Biochemist: A tryptophan stands out at this site, on a strand with tyrosines nearby. The target is an SH3 domain-containing protein from Photobacterium ganghwense, and the design is an 80-residue helical minibinder.

Target: MKLYKVTRQHRSEYPHPIHFAKGATLFVGEEYQGQEEWHNWFYCRTEDGAAGWVPEQIFKRITNDTAIALKSYTARELNVDEGDTLYGSTRMNGWIWCEFPNCSNKVETSGWVPIDNLTDACTLTQC

Starting binder: GPEERVDALLASLSGEQRAALERMVEGVLAVRRHFGGEYTDEDIANIARLYVRHFLKRFGLPRADFDPAVRAVQRYVRQR

Predicted structure:
């Protein structure tokens, strides 16, 4: 886990991000056909009706149209403001899973943040 | 209104940007065809948002164009 400073605000563009637990059944649609760094993303649906883009490494296909989740996943993005400090962990295709340190008052305290909106904080502080 | 912002965006696109828009529409249609037309209008928007996010980044377009671009994609998908 690493410390980051937010250099530009980010706001989630998905009001209802897909999420599911390890072992969930996924209905797998077409692959994203856009930018190269986003290849291996597939539009999926869960049995309870959530839908969204899911990285291929999150699931294992059972048929052409169905898969099982290899790990829990959420597409939730974290709303952050310039100057915020975050802990970051997993990197995935230009995003970092981030958490607010000691942010007990926020509704959401963790989620994906674009790498482009972040900079390393530890090289600039008394840490 | 919202449709006026879509019209303004479409009028401003270069040929390369318009070709990219057409590819976004085809990507959304492929997902819709896969599930046999069971997709809602919100599902179309959800599919389009990833394409539009990358479209804006690729061409250096302002974030204010995000919602109009999603609506533009939805408009073309509804015509098809």
């Amino acid at each position: 886990m690493k410390l980051y400073k937010v250099t530009r605000q980010h706001r989630s563009e998905y009001p209802h991000p897909i999420h599911f637990a390890k072992g969930a059944t996924l209905f797998v649609g077409e692959e994203y056909q856009g930018q190269e760094e986003w290849h291996n993303w597939f539009y999926c649906r869960t049995e309870d009706g959530a839908a969204g883009w899911v990285p291929e490494q999150i699931f294992k296909r059972i048929t052409n149209d169905t898969a099982i989740a290899l790990k829990s996943y959420t597409a939730r993005e974290l709303n952050v403001d310039e100057g915020d400090t975050l802990y970051g962990s997993t990197r995935m295709n230009g995003w970092i899973w981030c958490e607010f340190p000691n942010c007990s008052n926020k509704v959401e305290t963790s989620g994906w943040v674009p790498i482009d909106n972040l900079t390393d904080a530890c090289t600039l502080t008394q840490c | 209104g919202p449709e006026e912002r879509v019209d303004a965006l479409l009028a401003s696109l270069s040929g390369e940007q318009r070709a990219a828009l057409e590819r976004m529409v085809e990507g959304v249609l492929a997902v819709r065809r896969h599930f046999g037309g069971e997709y809602t209008d919100e599902d179309i928007a959800n599919i389009a948002r990833l394409y539009v996010r990358h479209f804006l980044k690729r061409f250096g377009l302002p974030r204010a164009d995000f919602d109009p671009a999603v609506r533009a994609v939805q408009r073309y998908v509804r015509q098809r």

Structural biologist: Nothing here is measured in a lab; the structures and the effect of every substitution are computed. That tryptophan is the target's Trp53, and the binder faces it and its neighbours mainly with helices 2 and 3. Each variant is compared with the parent, the best design so far.

Biochemist: Is His34Ile with Arg58Tyr an improvement or a regression?

Structural biologist: A predicted regression. His34, in binder helix 2, hydrogen-bonds to the target's Glu30, Asp65 and Val28 backbone. Isoleucine cannot make those bonds and only rests against Gly29. Position 58, in helix 3, grazes the target's Gln35 either way, so the histidine is the likelier loss, though the two changes are not separated.

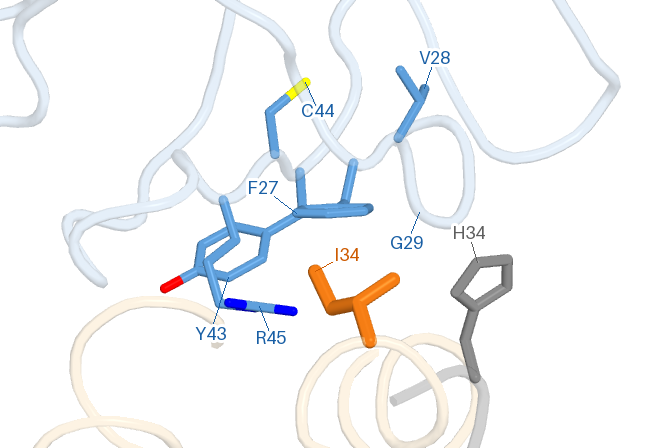
His34Ile near target Val28, Gly29 and Tyr43, with the old binder laid onto the new pose, the old side chain gray, the new one orange and target residues blue. Throughout, dashed lines are the polar contacts of just the one model drawn; the description keeps to bonds found in a majority of the models.

Biochemist: Does binding get worse or better with Leu50Phe?

Structural biologist: Worse, the prediction says. Leu50, in helix 3, lies against the target's Tyr32 and Trp53. Phenylalanine also reaches Trp41, and binder Asn46 meets target Tyr14, but binder Ile47 loses its backbone hydrogen bond to Trp53. The larger ring may shift the helix in this parent.

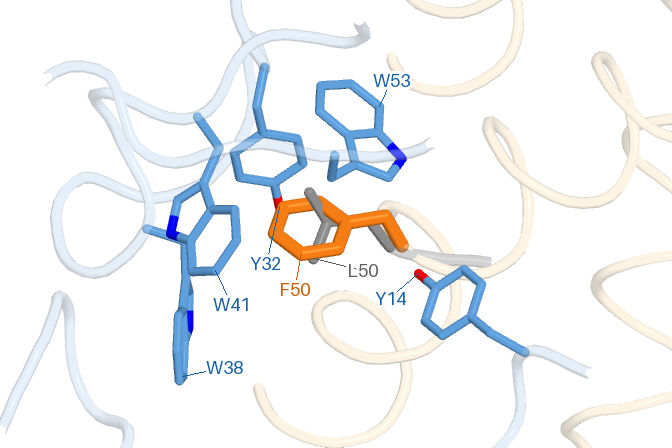
Leu50Phe among target Tyr32, Trp38, Trp41 and Trp53.

Biochemist: Does Leu9Phe make this a better binder?

Structural biologist: Yes, as modelled, and it becomes the parent. Position 9, in helix 1, has no lasting contact with the target before or after. Elsewhere, binder Ala30 replaces Val31 against the target's Glu30, and binder His54 gains a hydrogen bond to Tyr32. The effect looks indirect, perhaps through the way the helices settle together.

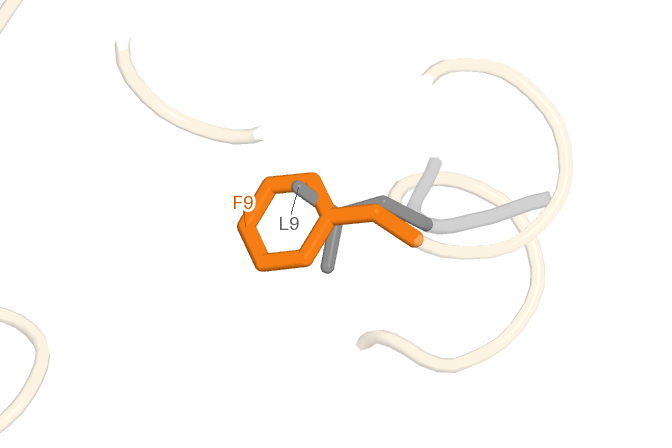
Leu9Phe, with no target residue close enough to draw.

Biochemist: Does His34Arg with Asn46Asp lose affinity?

Structural biologist: Yes, it is predicted to. Arg34 forms a salt bridge with the target's Asp65 and bonds to the Asn64 backbone, but gives up the hydrogen bonds to Val28 and Glu30 and approaches the like-charged Arg61. In helix 3, Asp46 keeps the asparagine's bond to target Tyr43 but loses the one to the Ala51 backbone, plausibly because aspartate has no donor for a carbonyl. Either change could be responsible.

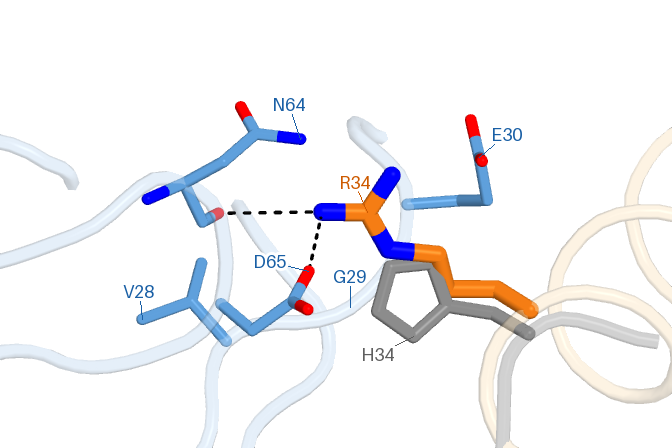
His34Arg beside target Val28, Glu30, Asn64 and Asp65.

Biochemist: How does Tyr51Phe compare with the parent?

Structural biologist: It falls far short in predicted affinity. Tyr51, in helix 3, packs against the target's Tyr32, Gln33 and Trp53 and hydrogen-bonds to the Gln33 backbone. Phenylalanine keeps the aromatic neighbours but loses Gln33 altogether, and the contacts recently gained by binder Ala30 and His54 disappear. Only a hydroxyl is removed, which suggests that it helps seat the helix.

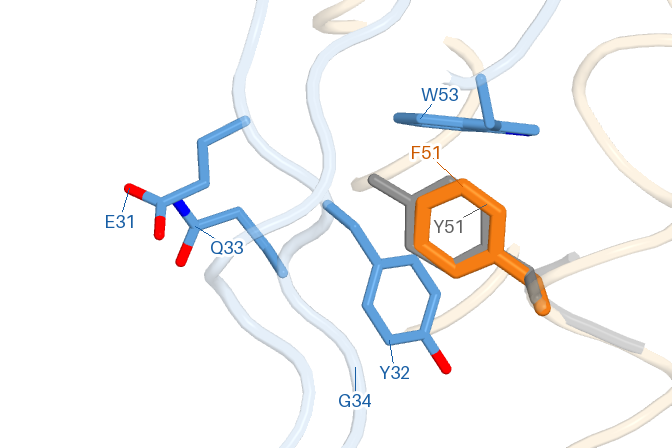
Tyr51Phe beside target Tyr32, Gln33 and Trp53.

Biochemist: If the parent acquires Phe66Gln, which way does binding move?

Structural biologist: Downward, by prediction. Both side chains, in helix 4, lie against the target's Glu13, while binder Ala30 loses touch with Glu30. The local contacts explain little; the ring may support the binder's own fold.

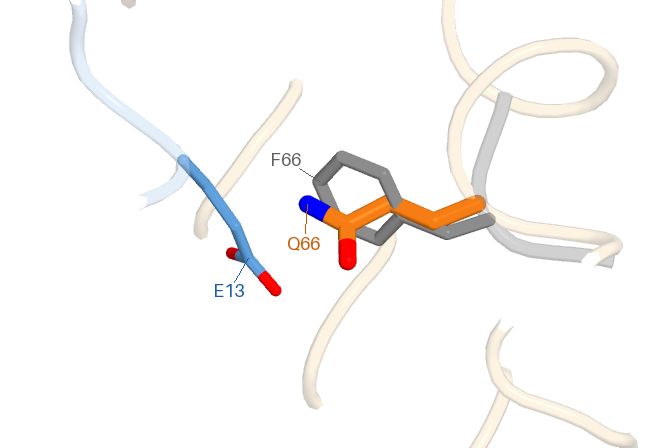
Phe66Gln beside target Glu13.

Biochemist: Is Ala30Gly with Leu50Ile an advance or a setback?

Structural biologist: A large predicted setback. Glycine, in helix 2, loses most of the alanine's contact with the target's Glu30. Ile50 keeps Tyr32 and Trp53 but trades Trp41, which leucine reaches in this parent, for Trp38. New contacts, including a salt bridge from binder Asp43 to target Arg45, do not compensate. Glycine and beta-branched isoleucine both favor helices less than the residues they replace, so both may contribute.

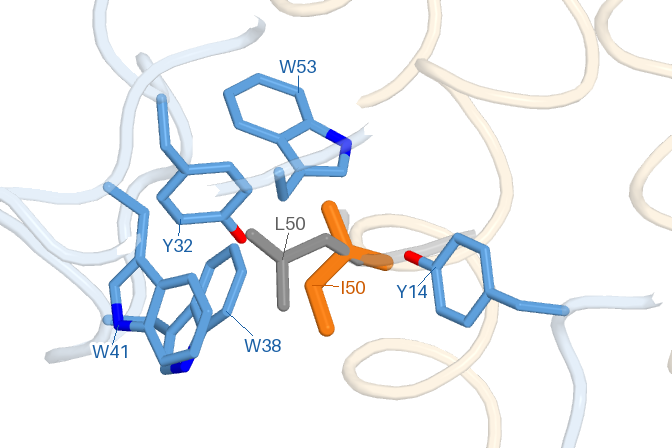
Leu50Ile among target Tyr32, Trp38, Trp41 and Trp53.

Biochemist: Is binding better or worse with Tyr51Glu?

Structural biologist: Far worse, by prediction, and the binder can no longer be placed reliably. There are no new contacts to interpret, but glutamate removes the ring lying against the target's Tyr32 and Trp53 and puts a charge in its place, which probably suits that aromatic surface poorly.

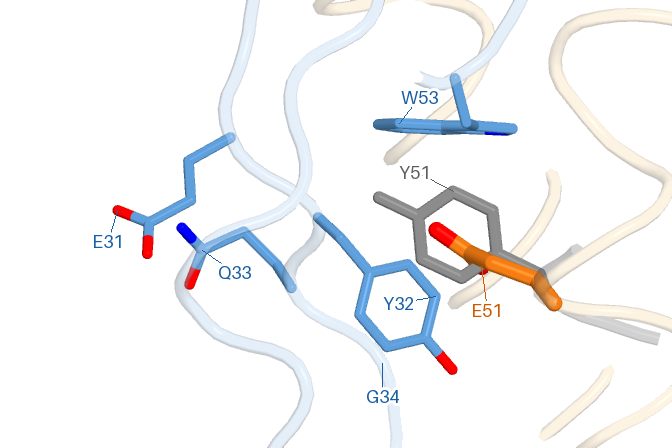
Tyr51Glu with target Tyr32, Gln33 and Trp53.

Biochemist: Do Tyr51Arg and Arg53Trp together make a better binder?

Structural biologist: No, a much worse one as computed, again with an uncertain placement. Besides losing the tyrosine, it gives up the binder's Arg53, in helix 3, which forms salt bridges with the target's Glu13 and Glu77 and lies against Trp95. Tryptophan cannot pair with those charges. Still, replacing Tyr51 alone is already very costly, so the arginine's share is unknown.

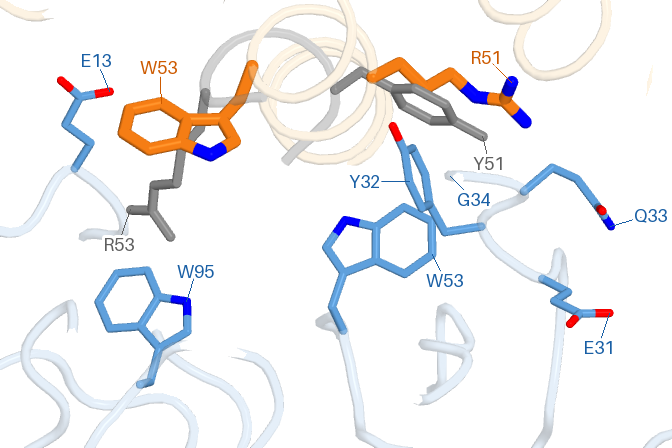
Tyr51Arg and Arg53Trp with target Glu13, Tyr32, Trp53 and Trp95.

Biochemist: Does Val31Leu with Leu50Met give up affinity?

Structural biologist: Yes, a great deal in the prediction. Met50 keeps the leucine's contacts. In helix 2, Leu31 leaves the target's Tyr43 for Glu30, binder Ala30 loses Glu30, and His34 loses Gly29 and its bond to the Val28 backbone. Binder Asp43 picks up Tyr43 and Arg45. The larger residue at 31 may displace helix 2, though methionine cannot be cleared.

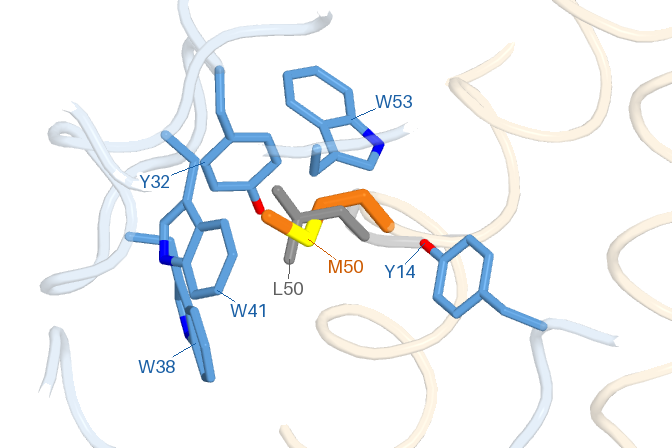
Leu50Met among target Tyr32, Trp41 and Trp53.

Biochemist: Where does Val31Met with Arg49Thr stand against the parent?

Structural biologist: Far below it in predicted affinity. Met31 touches more than valine, adding the target's Glu30 and Trp53, yet binder His34 again loses its Val28 bond and Asn46 its Tyr43 bond. In helix 3, the short Thr49 keeps target Tyr14 but loses the arginine's contact with Pro15 and its bond to the Glu13 backbone. Crowding at 31 and lost reach at 49 are both plausible causes.

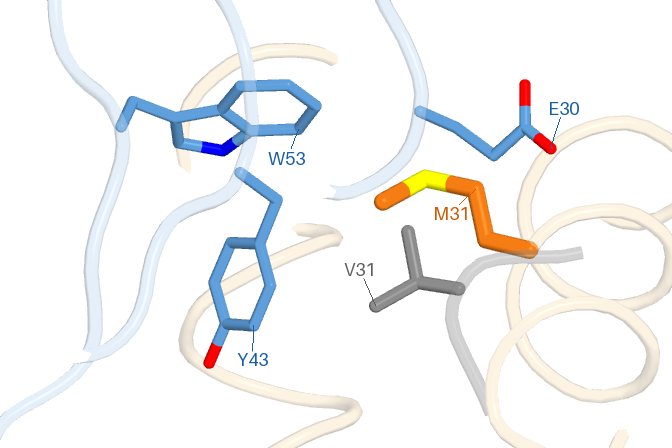
Val31Met beside target Glu30, Tyr43 and Trp53.

Biochemist: Suppose the parent takes on Ala30Arg and His54Ile. Which way does binding go?

Structural biologist: Upward, as predicted, and both are carried forward. Arg30 lies against the target's Glu30, as alanine does; the charges are complementary, but no salt bridge appears. Ile54, in helix 3, gives up the histidine's hydrogen bond to Tyr32, still packs there, and adds Glu36 and Trp38. Binder Val31 gains Glu30 and Trp53, while Tyr51 loses its packing against Gln33. Broader nonpolar contact may help, but neither substitution can take sole credit.

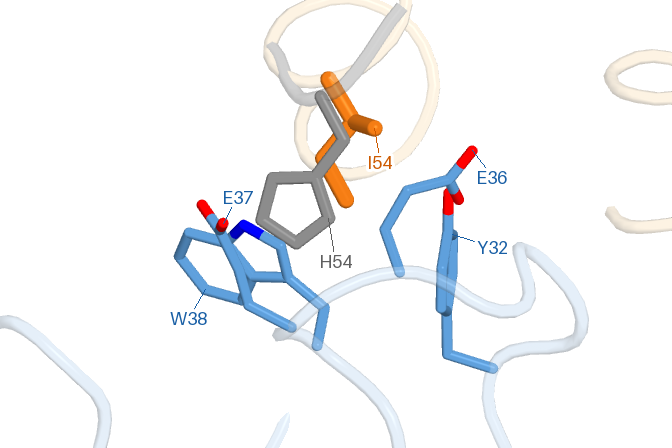
His54Ile beside target Tyr32, Glu36 and Trp38.

Biochemist: Is Asp43Glu an improvement or a regression?

Structural biologist: Neither; it is predicted to perform about on par, and the parent stays. Both acids, in helix 3, only brush the target's Tyr43, so the extra methylene seems to find nothing useful.

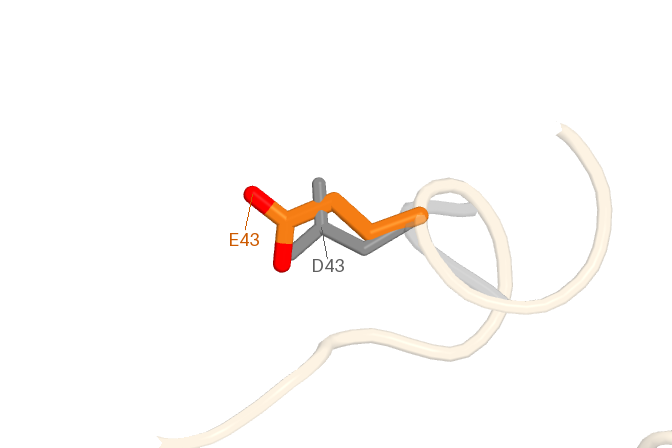
Asp43Glu, with no target residue near enough to show.

Biochemist: Does binding get worse or better with Leu50Phe and Arg58Met?

Structural biologist: Better, by prediction, making this the new parent. Leu50 by now touches the target's Tyr32, Trp38 and Trp53, and phenylalanine adds Trp41. Met58 settles against Gln35, where arginine merely skims Glu36. Leu50Phe alone is unfavorable in the starting design, so either the intervening substitutions let the ring fit or methionine supplies the gain; this variant cannot tell us which.

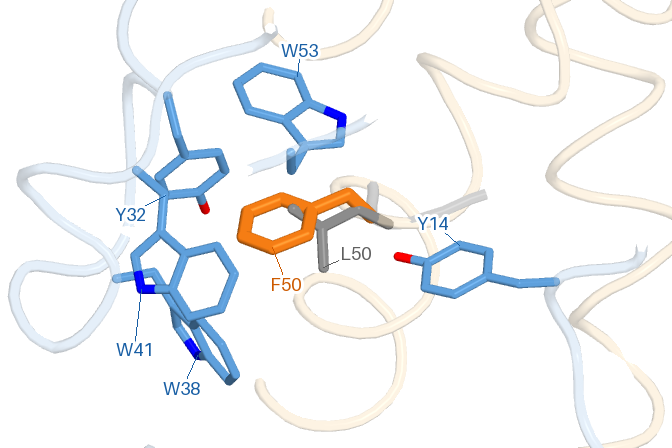
Leu50Phe among target Tyr32, Trp38, Trp41 and Trp53.

Biochemist: Does His34Lys improve the binder?

Structural biologist: No, it is modelled as much worse. Lysine hardly reaches the target's Glu30, and the histidine's hydrogen bonds to Glu30 and the Val28 backbone vanish along with its packing on Gly29. Taken with the isoleucine and arginine variants, this suggests the spot needs a compact ring with well-placed polar atoms, which positive charge does not replace.

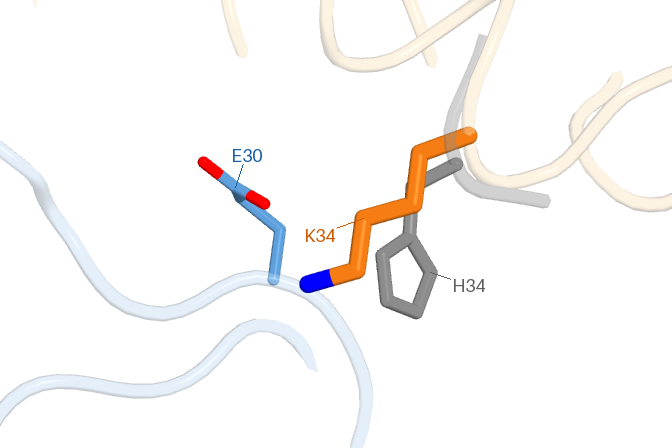
His34Lys near target Glu30, with the old binder laid onto the new pose.

Biochemist: Does Ile47Met lose affinity?

Structural biologist: Yes, the predicted loss is large. Ile47, in helix 3, packs against the target's Tyr43 and Trp53. Methionine keeps Tyr43 and the backbone bond to Trp53 but no longer packs on that tryptophan. Binder Val31 also loses Glu30, and Tyr39, in a loop, loses its bond to Arg45. The branched shape probably fills this space better than a flexible chain.

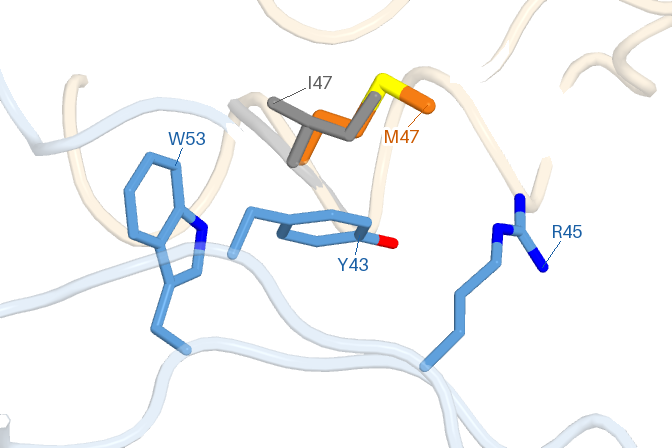
Ile47Met beside target Tyr43, Arg45 and Trp53.

Biochemist: Which design is best overall?

Structural biologist: The one carrying Leu9Phe, Ala30Arg, Leu50Phe, His54Ile and Arg58Met. It is predicted to bind far better than the start, with a confidently modelled interface.

Final binder: GPEERVDAFLASLSGEQRAALERMVEGVLRVRRHFGGEYTDEDIANIARFYVRIFLKMFGLPRADFDPAVRAVQRYVRQR

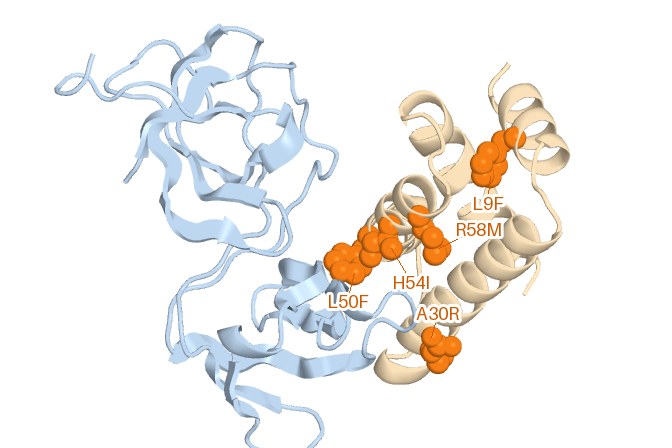
The final complex, with the target pale blue, the binder pale orange and side chains that differ from the start as orange spheres.

Biochemist: What does this target want from a binder?

Structural biologist: The predictions favor a closely fitted, largely nonpolar face against its Tyr32, Trp38, Trp41, Tyr43 and Trp53. On the binder, that means valine at 31, isoleucine at 47 and tyrosine at 51, even though the tyrosine's bond to Gln33 is absent from the final model. Phe50 with Met58, and Ile54 with Arg30, are supported only as pairs. Phenylalanines at 9 and 66 seem to help indirectly.

Around that face, they favor binder His34 bonding to the target's Val28 and Glu30, and keeping Asn46 by Tyr43 and Ala51. The best design also keeps Arg49 and Arg53 at the target's Glu13, with Arg53 reaching Glu77, though none of those last three binder residues is changed alone. Position 43 accepts either acid. The changes to avoid are replacing His34 or Tyr51, putting methionine at 47 and, less certainly, enlarging 31 or placing glycine at 30.